# Design review of a minibinder against an SCP2 domain-containing protein

The target was an SCP2 domain-containing protein from Actinomycetes, or possibly one domain of it.

Target sequence: MSAVALMSPEWARAYRDLWNDSAEIRQGAKELSMLIEWRVQDANDQVSQLAITEGEAVYGGVQIEGRKPDFVLTATASVWHRVADGELGVANAIATRKIKFVGPVKVAMANMAVLGAGLRLLGQVDGLVWGD

Starting binder sequence: GELTEEELDKLFNKFFKKKAKKYLEENPELFGEEDESEELFQDISRKIYLEFLRKIKKEEKKKKKKQ

Backbone model:
Amino acid sequence: MSAVALMSPEWARAYRDLWNDSAEIRQGAKELSMLIEWRVQDANDQVSQLAITEGEAVYGGVQIEGRKPDFVLTATASVWHRVADGELGVANAIATRKIKFVGPVKVAMANMAVLGAGLRLLGQVDGLVWGD
Amino acid sequence: GELTEEELDKLFNKFFKKKAKKYLEENPELFGEEDESEELFQDISRKIYLEFLRKIKKEEKKKKKKQ
């Protein structure tokens, strides 16, 4: 199994597949169509995106040229790792700004549970190297 | 015993859903479609999260007194 860097194109494609394999997430996000951007803090080359259409992930990869993401989430590699391992709760990380969030507030408030479930998938990519 | 972070997240998601719905209904003027302020979402999340923690601590104290 080859090493996969967090938020690399390879990670993003695998994450898209994990999203689509989760009936819970697809059902919770069935009315959601958006572009989500994931960033590792202070690592400009560790940025990737997920595009969702009516709950299904239709793209996972590098930043799409000419499209502004709806949500941007930024955290250090260590924070992403602890969230994925369940050592740091998603709500705690957002409330204490360990995960920085930019995006439409009404949409974020309506979809906190789906966001949290999606964040817990980050570490389920085979061969993942966290970099922390 | 004490709740795991995963159990807390699940309880918080239910609590947040109720509080966020009420907050949006009571404050419609704060939420324009173009509002991209990270400060607003995280400030609201922090307030709801702190309220949640106080509630959980109260429930744990009540359970310990019954034991």

Nothing here was measured; every structure and outcome is a computed prediction.

## The two binder helices and target Ala95

Round 1 tested Ala20Ser+Ser45Ala+Arg46His, which the model said strengthened the interface. The binder's Ser45 and Arg46 had only grazed target Ala95, whereas Ala45 packed against it and His46 hydrogen-bonded to its backbone. Binder Phe12 also gained contact with target Asn92 and Ala95, while position 20 stayed against target Met109. A closer fit around the small, nonpolar Ala95 plausibly helped, though no substitution was isolated. All three were carried forward.

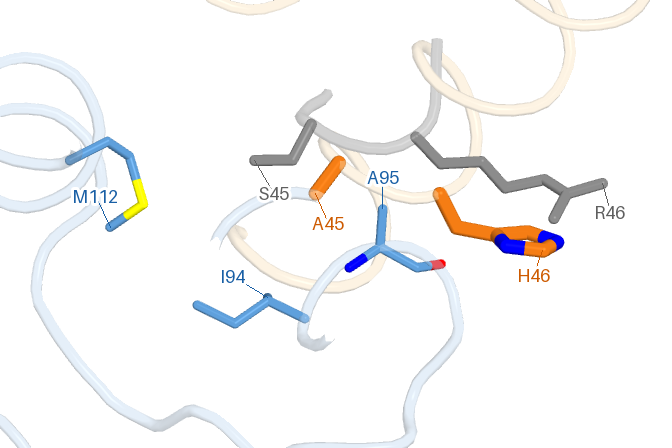
Ser45Ala and Arg46His beside target Ile94, Ala95 and Met112, with old side chains gray, new ones orange and target residues blue. These views use one predicted model apiece and draw its polar contacts as dashes; a bond that most other predictions lack is treated as absent in the text.

In round 2, the Phe12Leu+Phe31Gln+His46Leu variant was predicted to be a weaker binder than the best design so far. Binder Leu12 still reached target Ala91 but no longer Asn92 or Ala95, and Leu46 replaced a hydrogen bond to the Ala95 backbone with simple packing. Binder Gln31 gained a hydrogen bond to target Lys106, apparently too little compensation. The set was dropped.

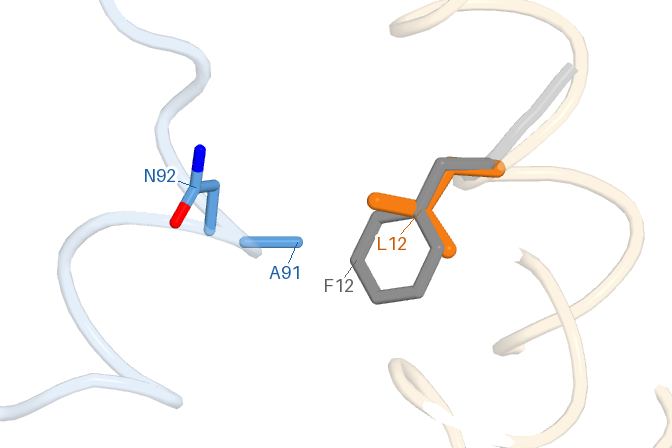
Phe12Leu near target Ala91 and Asn92, with the old binder laid onto the new pose.

Following Leu40Trp+Ala45Leu+Tyr49Asn in round 3, the binder was expected to bind much less tightly. Its Trp40 stayed on target Val105 and Leu45 reached target Ile94 as well as Ala95, but Asn49 left target Ala95 and Thr96 for Asn92. The binder shifted, and its Phe12 lost Asn92 and Ala95. Added bulk or the missing tyrosine ring may have unseated it, and none of the changes was kept.

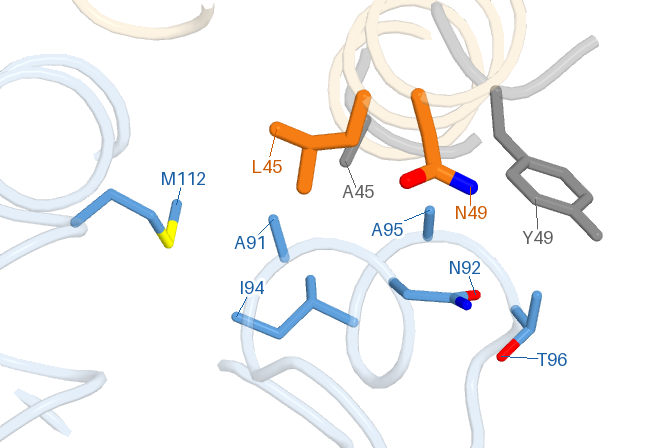
Ala45Leu and Tyr49Asn near target Asn92, Ile94, Ala95 and Thr96.

## The binder loop and the target's Leu88–Val105 stretch

Round 4 made the single substitution Glu36Gln, and the model indicated a stronger interface. Glu36, in the binder's loop, had lacked a steady partner, while Gln36 lightly brushed target Val105. Binder Asp9 also picked up target Leu88. These small changes hardly explained the gain, although a neutral amide may sit more easily than a carboxylate beside valine. Gln36 was retained.

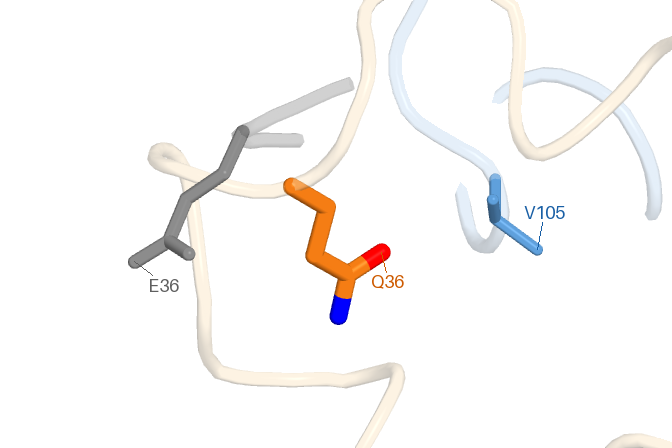
Glu36Gln beside target Val105.

Against the best design so far, round 5's Asp9Glu+Phe12Leu+Phe16Ala+Tyr49Trp variant was predicted to be much weaker. It could not be placed reliably on the target, so its contacts were unknown. Binder Asp9 had hydrogen-bonded to target Asn92 and the Gly89 backbone, while the three aromatic residues had together covered target Ala91, Asn92, Ala95 and Thr96. Reshaping so much of this patch probably removed too much support, and the variant was discarded.

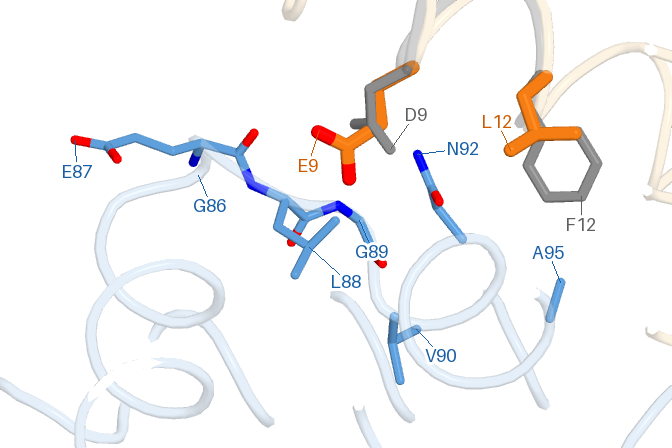
Asp9Glu and Phe12Leu near target Leu88, Gly89, Asn92 and Ala95, with the variant laid onto the earlier design's pose.

After Gln42Arg alone in round 6, predicted binding was much less tight. Binder Gln42 had hydrogen-bonded to the target backbone at Ile94, Ile99 and Phe101. Arg42 lost those bonds, lay against target Lys100 and brought its positive charge close to target Arg97. Repulsion and a poor fit for the longer side chain likely outweighed a new salt bridge from binder Glu38 to Lys100. Arginine was not adopted.

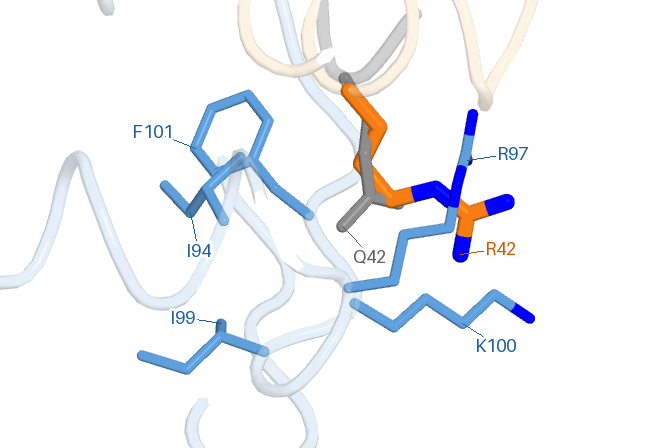
Gln42Arg among target Ile94, Arg97, Ile99, Lys100 and Phe101.

Round 7 combined Asn13Trp+Phe31Val+Gln42Arg+Asp43Phe, which according to the model greatly weakened the interface. Binder Arg42 again approached target Arg97, and Phe43 gave up the aspartate's salt bridge to that residue. Binder Trp13 packed broadly, including against target Val90, Ile94 and Met112, but the pose moved and Val31 scarcely reached target Lys106. Since Gln42Arg had been damaging alone, the other substitutions could not be judged. All were set aside.

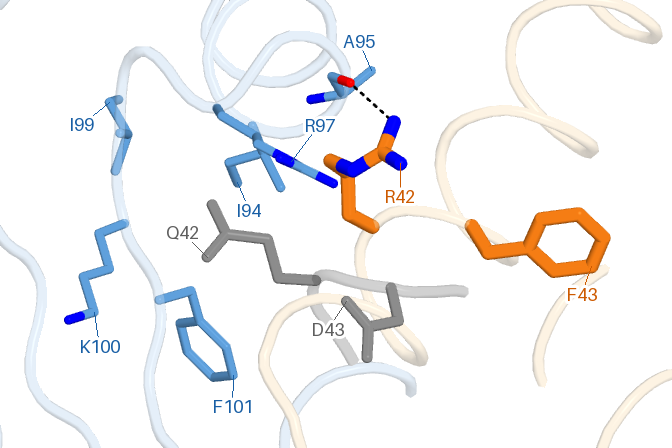
Gln42Arg and Asp43Phe near target Ala95, Arg97 and Lys100.

In round 8, Asp9Leu+Ser20Leu+His46Gln gave a far weaker predicted binder than the best design so far. Binder Leu9 could not reproduce the aspartate's hydrogen bonds to target Gly89 and Asn92, and Gln46 only skimmed target Ala95. Leu20 stayed on target Met109, but binder Phe41 and Ile44 lost that methionine, perhaps through crowding. Both polar anchoring and nonpolar packing seemed to suffer, and the set was rejected.

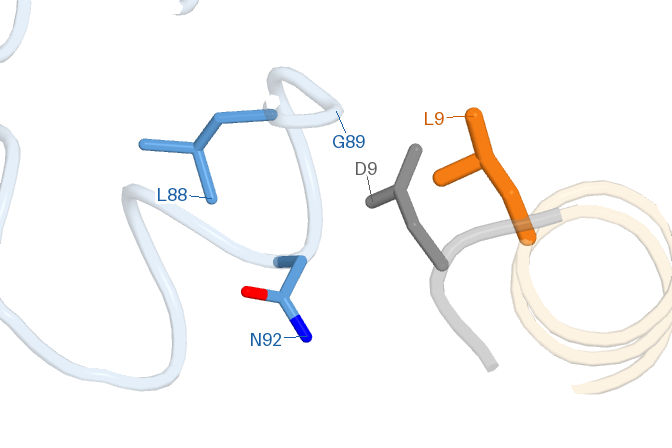
Asp9Leu beside target Leu88, Gly89 and Asn92.

Following Glu5Gln+Glu38Asn+Leu40Phe in round 9, the binder was expected to hold the target much less tightly. No dependable pose emerged. Previously, binder Glu5 had formed a salt bridge with target Arg82, while Glu38 and Leu40 had rested on target Val102 and Val105 respectively. The lost negative charges or the bulkier ring could have been responsible. Nothing was carried forward.

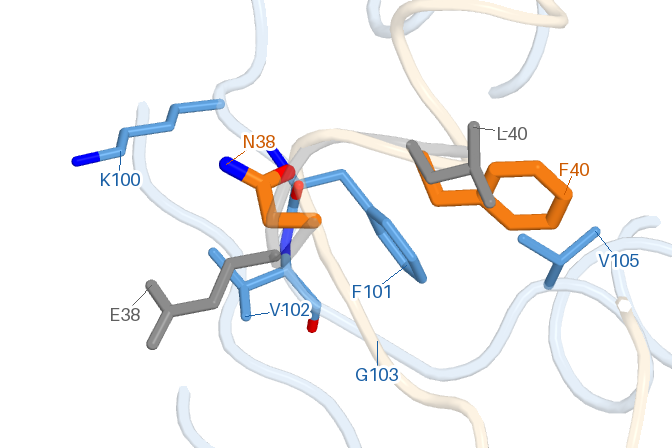
Glu38Asn and Leu40Phe near target Lys100, Val102 and Val105, with the variant laid onto the earlier design's pose.

Round 10 tried Asp9Ser+Phe12Asn+Glu38Tyr, and the model reported a much weaker interface. Again the binder's placement was too uncertain to interpret. Serine may have been too short for the bonds that binder Asp9 had made to target Gly89 and Asn92, and asparagine offered little to replace the Phe12 ring. Tyr38 also removed a negative charge beside target Val102. The variant was dropped.

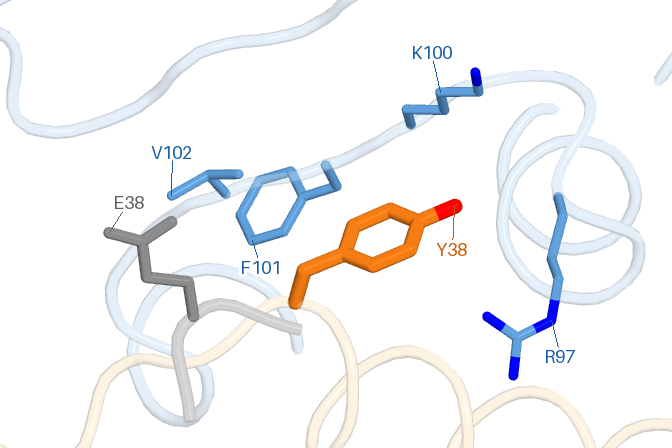
Glu38Tyr with target Arg97, Lys100, Phe101 and Val102.

## The rim around target Glu87, Arg97 and Lys106

Compared with the best design so far, round 11's Asn13Thr+Leu24Lys+Leu30Ile+Gln42Thr variant was computed to be a much weaker binder. Its Thr42 touched target Arg97 but lacked glutamine's hydrogen bonds to the target backbone. Binder Lys24 lost leucine's packing against target Met109, and the faint contacts at positions 13 and 30 disappeared. This round alone could not show which loss mattered, and the combination was not kept.

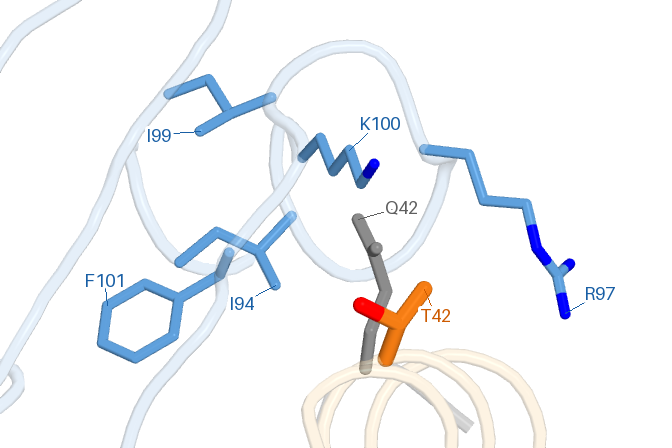
Gln42Thr near target Ile94, Arg97, Ile99 and Phe101.

With Glu5Tyr+Phe12Tyr+Tyr49Leu in round 12, the binder was predicted to bind less tightly. Its Tyr5 traded the salt bridge with target Arg82 for packing against target Glu87 and Leu88 and hydrogen bonds to Gly89 and Asn92. Binder Asp9 lost its own hold on that stretch, so the tyrosine seemed mainly to replace an existing anchor. Meanwhile Tyr12 lost target Ala95 and Leu49 lost target Thr96. The design stayed as it was.

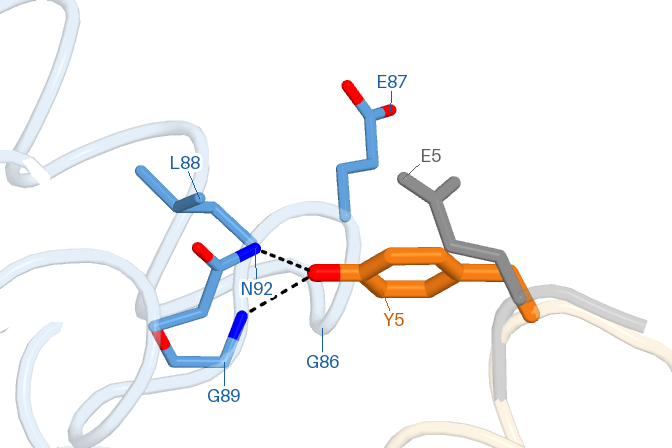
Glu5Tyr near target Glu87, Leu88, Gly89 and Asn92, with the old binder laid onto the new pose.

Round 13 introduced Asn13Thr+Gln42Thr+Glu51Lys, which the model said strengthened the interface. The contacts did not explain why: binder Thr42 again kept target Arg97 without the backbone hydrogen bonds, and neither Thr13 nor Lys51 had a steady partner. Glutamine's bonds were evidently dispensable here. Because round 11 shared both threonines, its decline probably reflected Leu24Lys, Leu30Ile or the absence of Glu51Lys. The three new substitutions were carried forward.

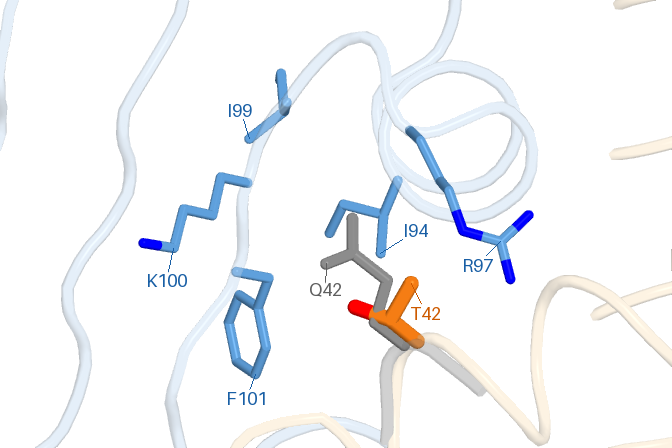
Gln42Thr beside target Ile94, Arg97, Lys100 and Phe101.

In round 14, the Glu6Lys+Leu8Lys+Phe31Ala+Ser37Pro variant was predicted to be a stronger binder than the best design so far. Binder Lys6 formed a salt bridge with target Glu87, where glutamate had made no lasting contact. Ala31 still met target Lys106 without a ring, and positions 8 and 37 remained without stable partners. The new charge pair may have helped, as might a loop stiffened by proline, but neither was tested alone. All four were kept.

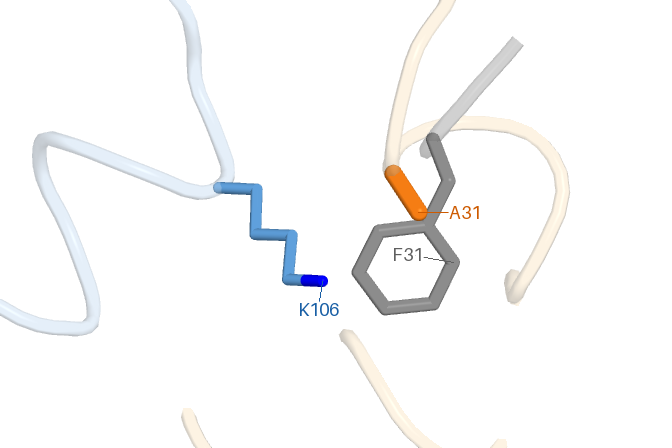
Phe31Ala beside target Lys106.

## The nonpolar face from target Ala91 to Met112

Following Phe12Leu+Leu24Met+Glu38Asp in round 15, binding was expected to be much less tight. Binder Met24 preserved the contacts with target Lys106 and Met109, and Asp38 stayed on target Val102. Leu12, however, kept only target Asn92, losing Ala91 and Ala95, and binder Asp9 slipped off target Leu88. As in round 2, the missing phenyl ring was a plausible but unproven cause. The set was discarded.

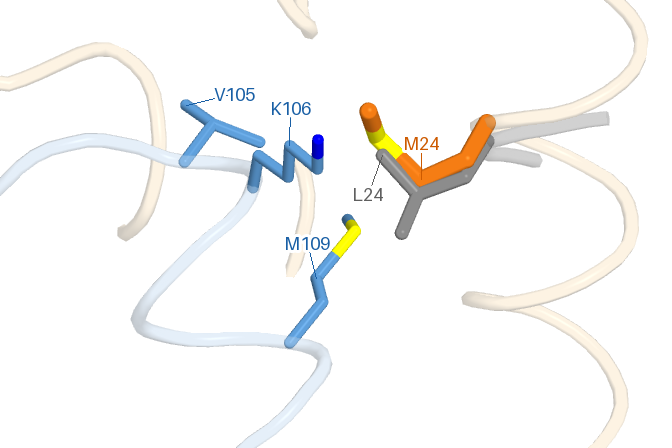
Leu24Met near target Val105, Lys106 and Met109.

Round 16 tested Phe41Trp+His46Asn+Tyr49Ala, and the modelled interface weakened sharply. Binder Phe41 had nestled among target Ile94, Phe101, Val105, Ala108, Met109 and Met112. The larger Trp41 reached target Phe71 but lost Ile94, and in the shifted pose binder Asp9 changed partners. Asn46 kept the bond to the target's Ala95 backbone, while Ala49 lost target Thr96. An oversized ring or the removal of tyrosine may have reseated the binder, and the changes were rejected.

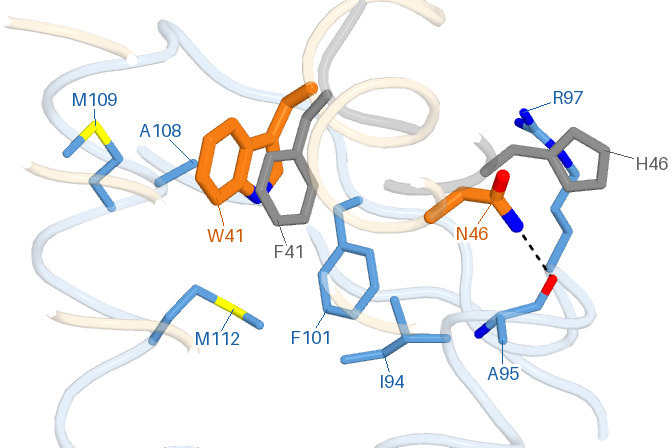
Phe41Trp and His46Asn among target Ile94, Ala95, Arg97, Phe101 and Met112.

Relative to the best design so far, round 17's Glu38Met+Leu40Tyr+Phe41Tyr variant was a far weaker predicted binder. It had no trustworthy pose from which to read contacts. A hydroxyl at binder position 41 would probably be costly to bury in the nonpolar pocket, though the changes facing target Val102 and Val105 could also have contributed. It was not retained.

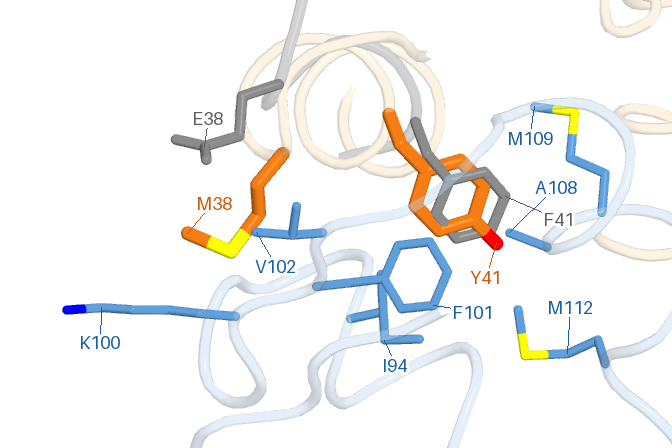
Phe41Tyr and Glu38Met with target Ile94, Phe101, Val102, Met109 and Met112.

## The whole interface

The best design overall came from round 14 and was predicted to bind far better than the start. It carried Glu6Lys+Leu8Lys+Asn13Thr+Ala20Ser+Phe31Ala+Glu36Gln+Ser37Pro+Gln42Thr+Ser45Ala+Arg46His+Glu51Lys. In its confidently modelled interface, binder Gln36 packed against target Val105 and hydrogen-bonded to its backbone.

Final binder sequence: GELTEKEKDKLFTKFFKKKSKKYLEENPELAGEEDQPEELFTDIAHKIYLKFLRKIKKEEKKKKKKQ

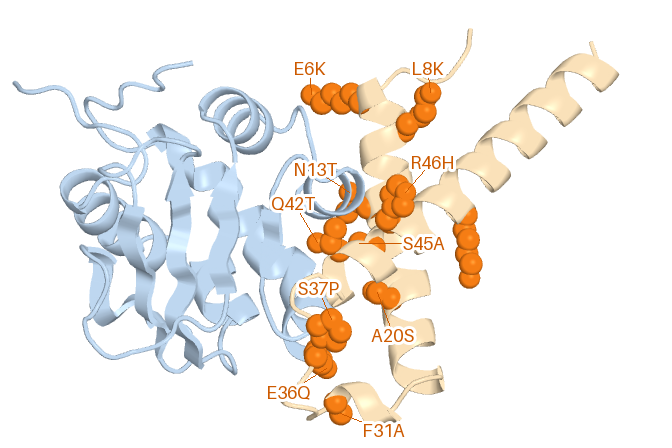
The final complex, with the target pale blue, the binder pale orange and side chains that differ from the start as orange spheres.

The predictions favored a nonpolar core, with binder Phe41 in the pocket lined by target Ile94, Phe101 and Met112, and binder Leu24, Leu40 and Ile44 covering target Val105 and Met109. Around target Ala95, they favored binder Phe12 and Tyr49, a small residue at 45 and a hydrogen-bond donor such as histidine at 46. At the edges they favored complementary polar groups: binder Lys6 for target Glu87, Asp9 for target Gly89 and Asn92, Asp43 for target Arg97, and neutral Gln36 beside target Val105.

The clearest thing to avoid was arginine at binder position 42, next to target Arg97, where uncharged glutamine and threonine were both accommodated. Every variant that replaced binder Asp9, Phe12, Glu38, Leu40, Phe41 or Tyr49 also fared worse, although always alongside other substitutions. With that caveat, the predictions favored keeping those residues and avoiding larger rings at positions 40 and 41.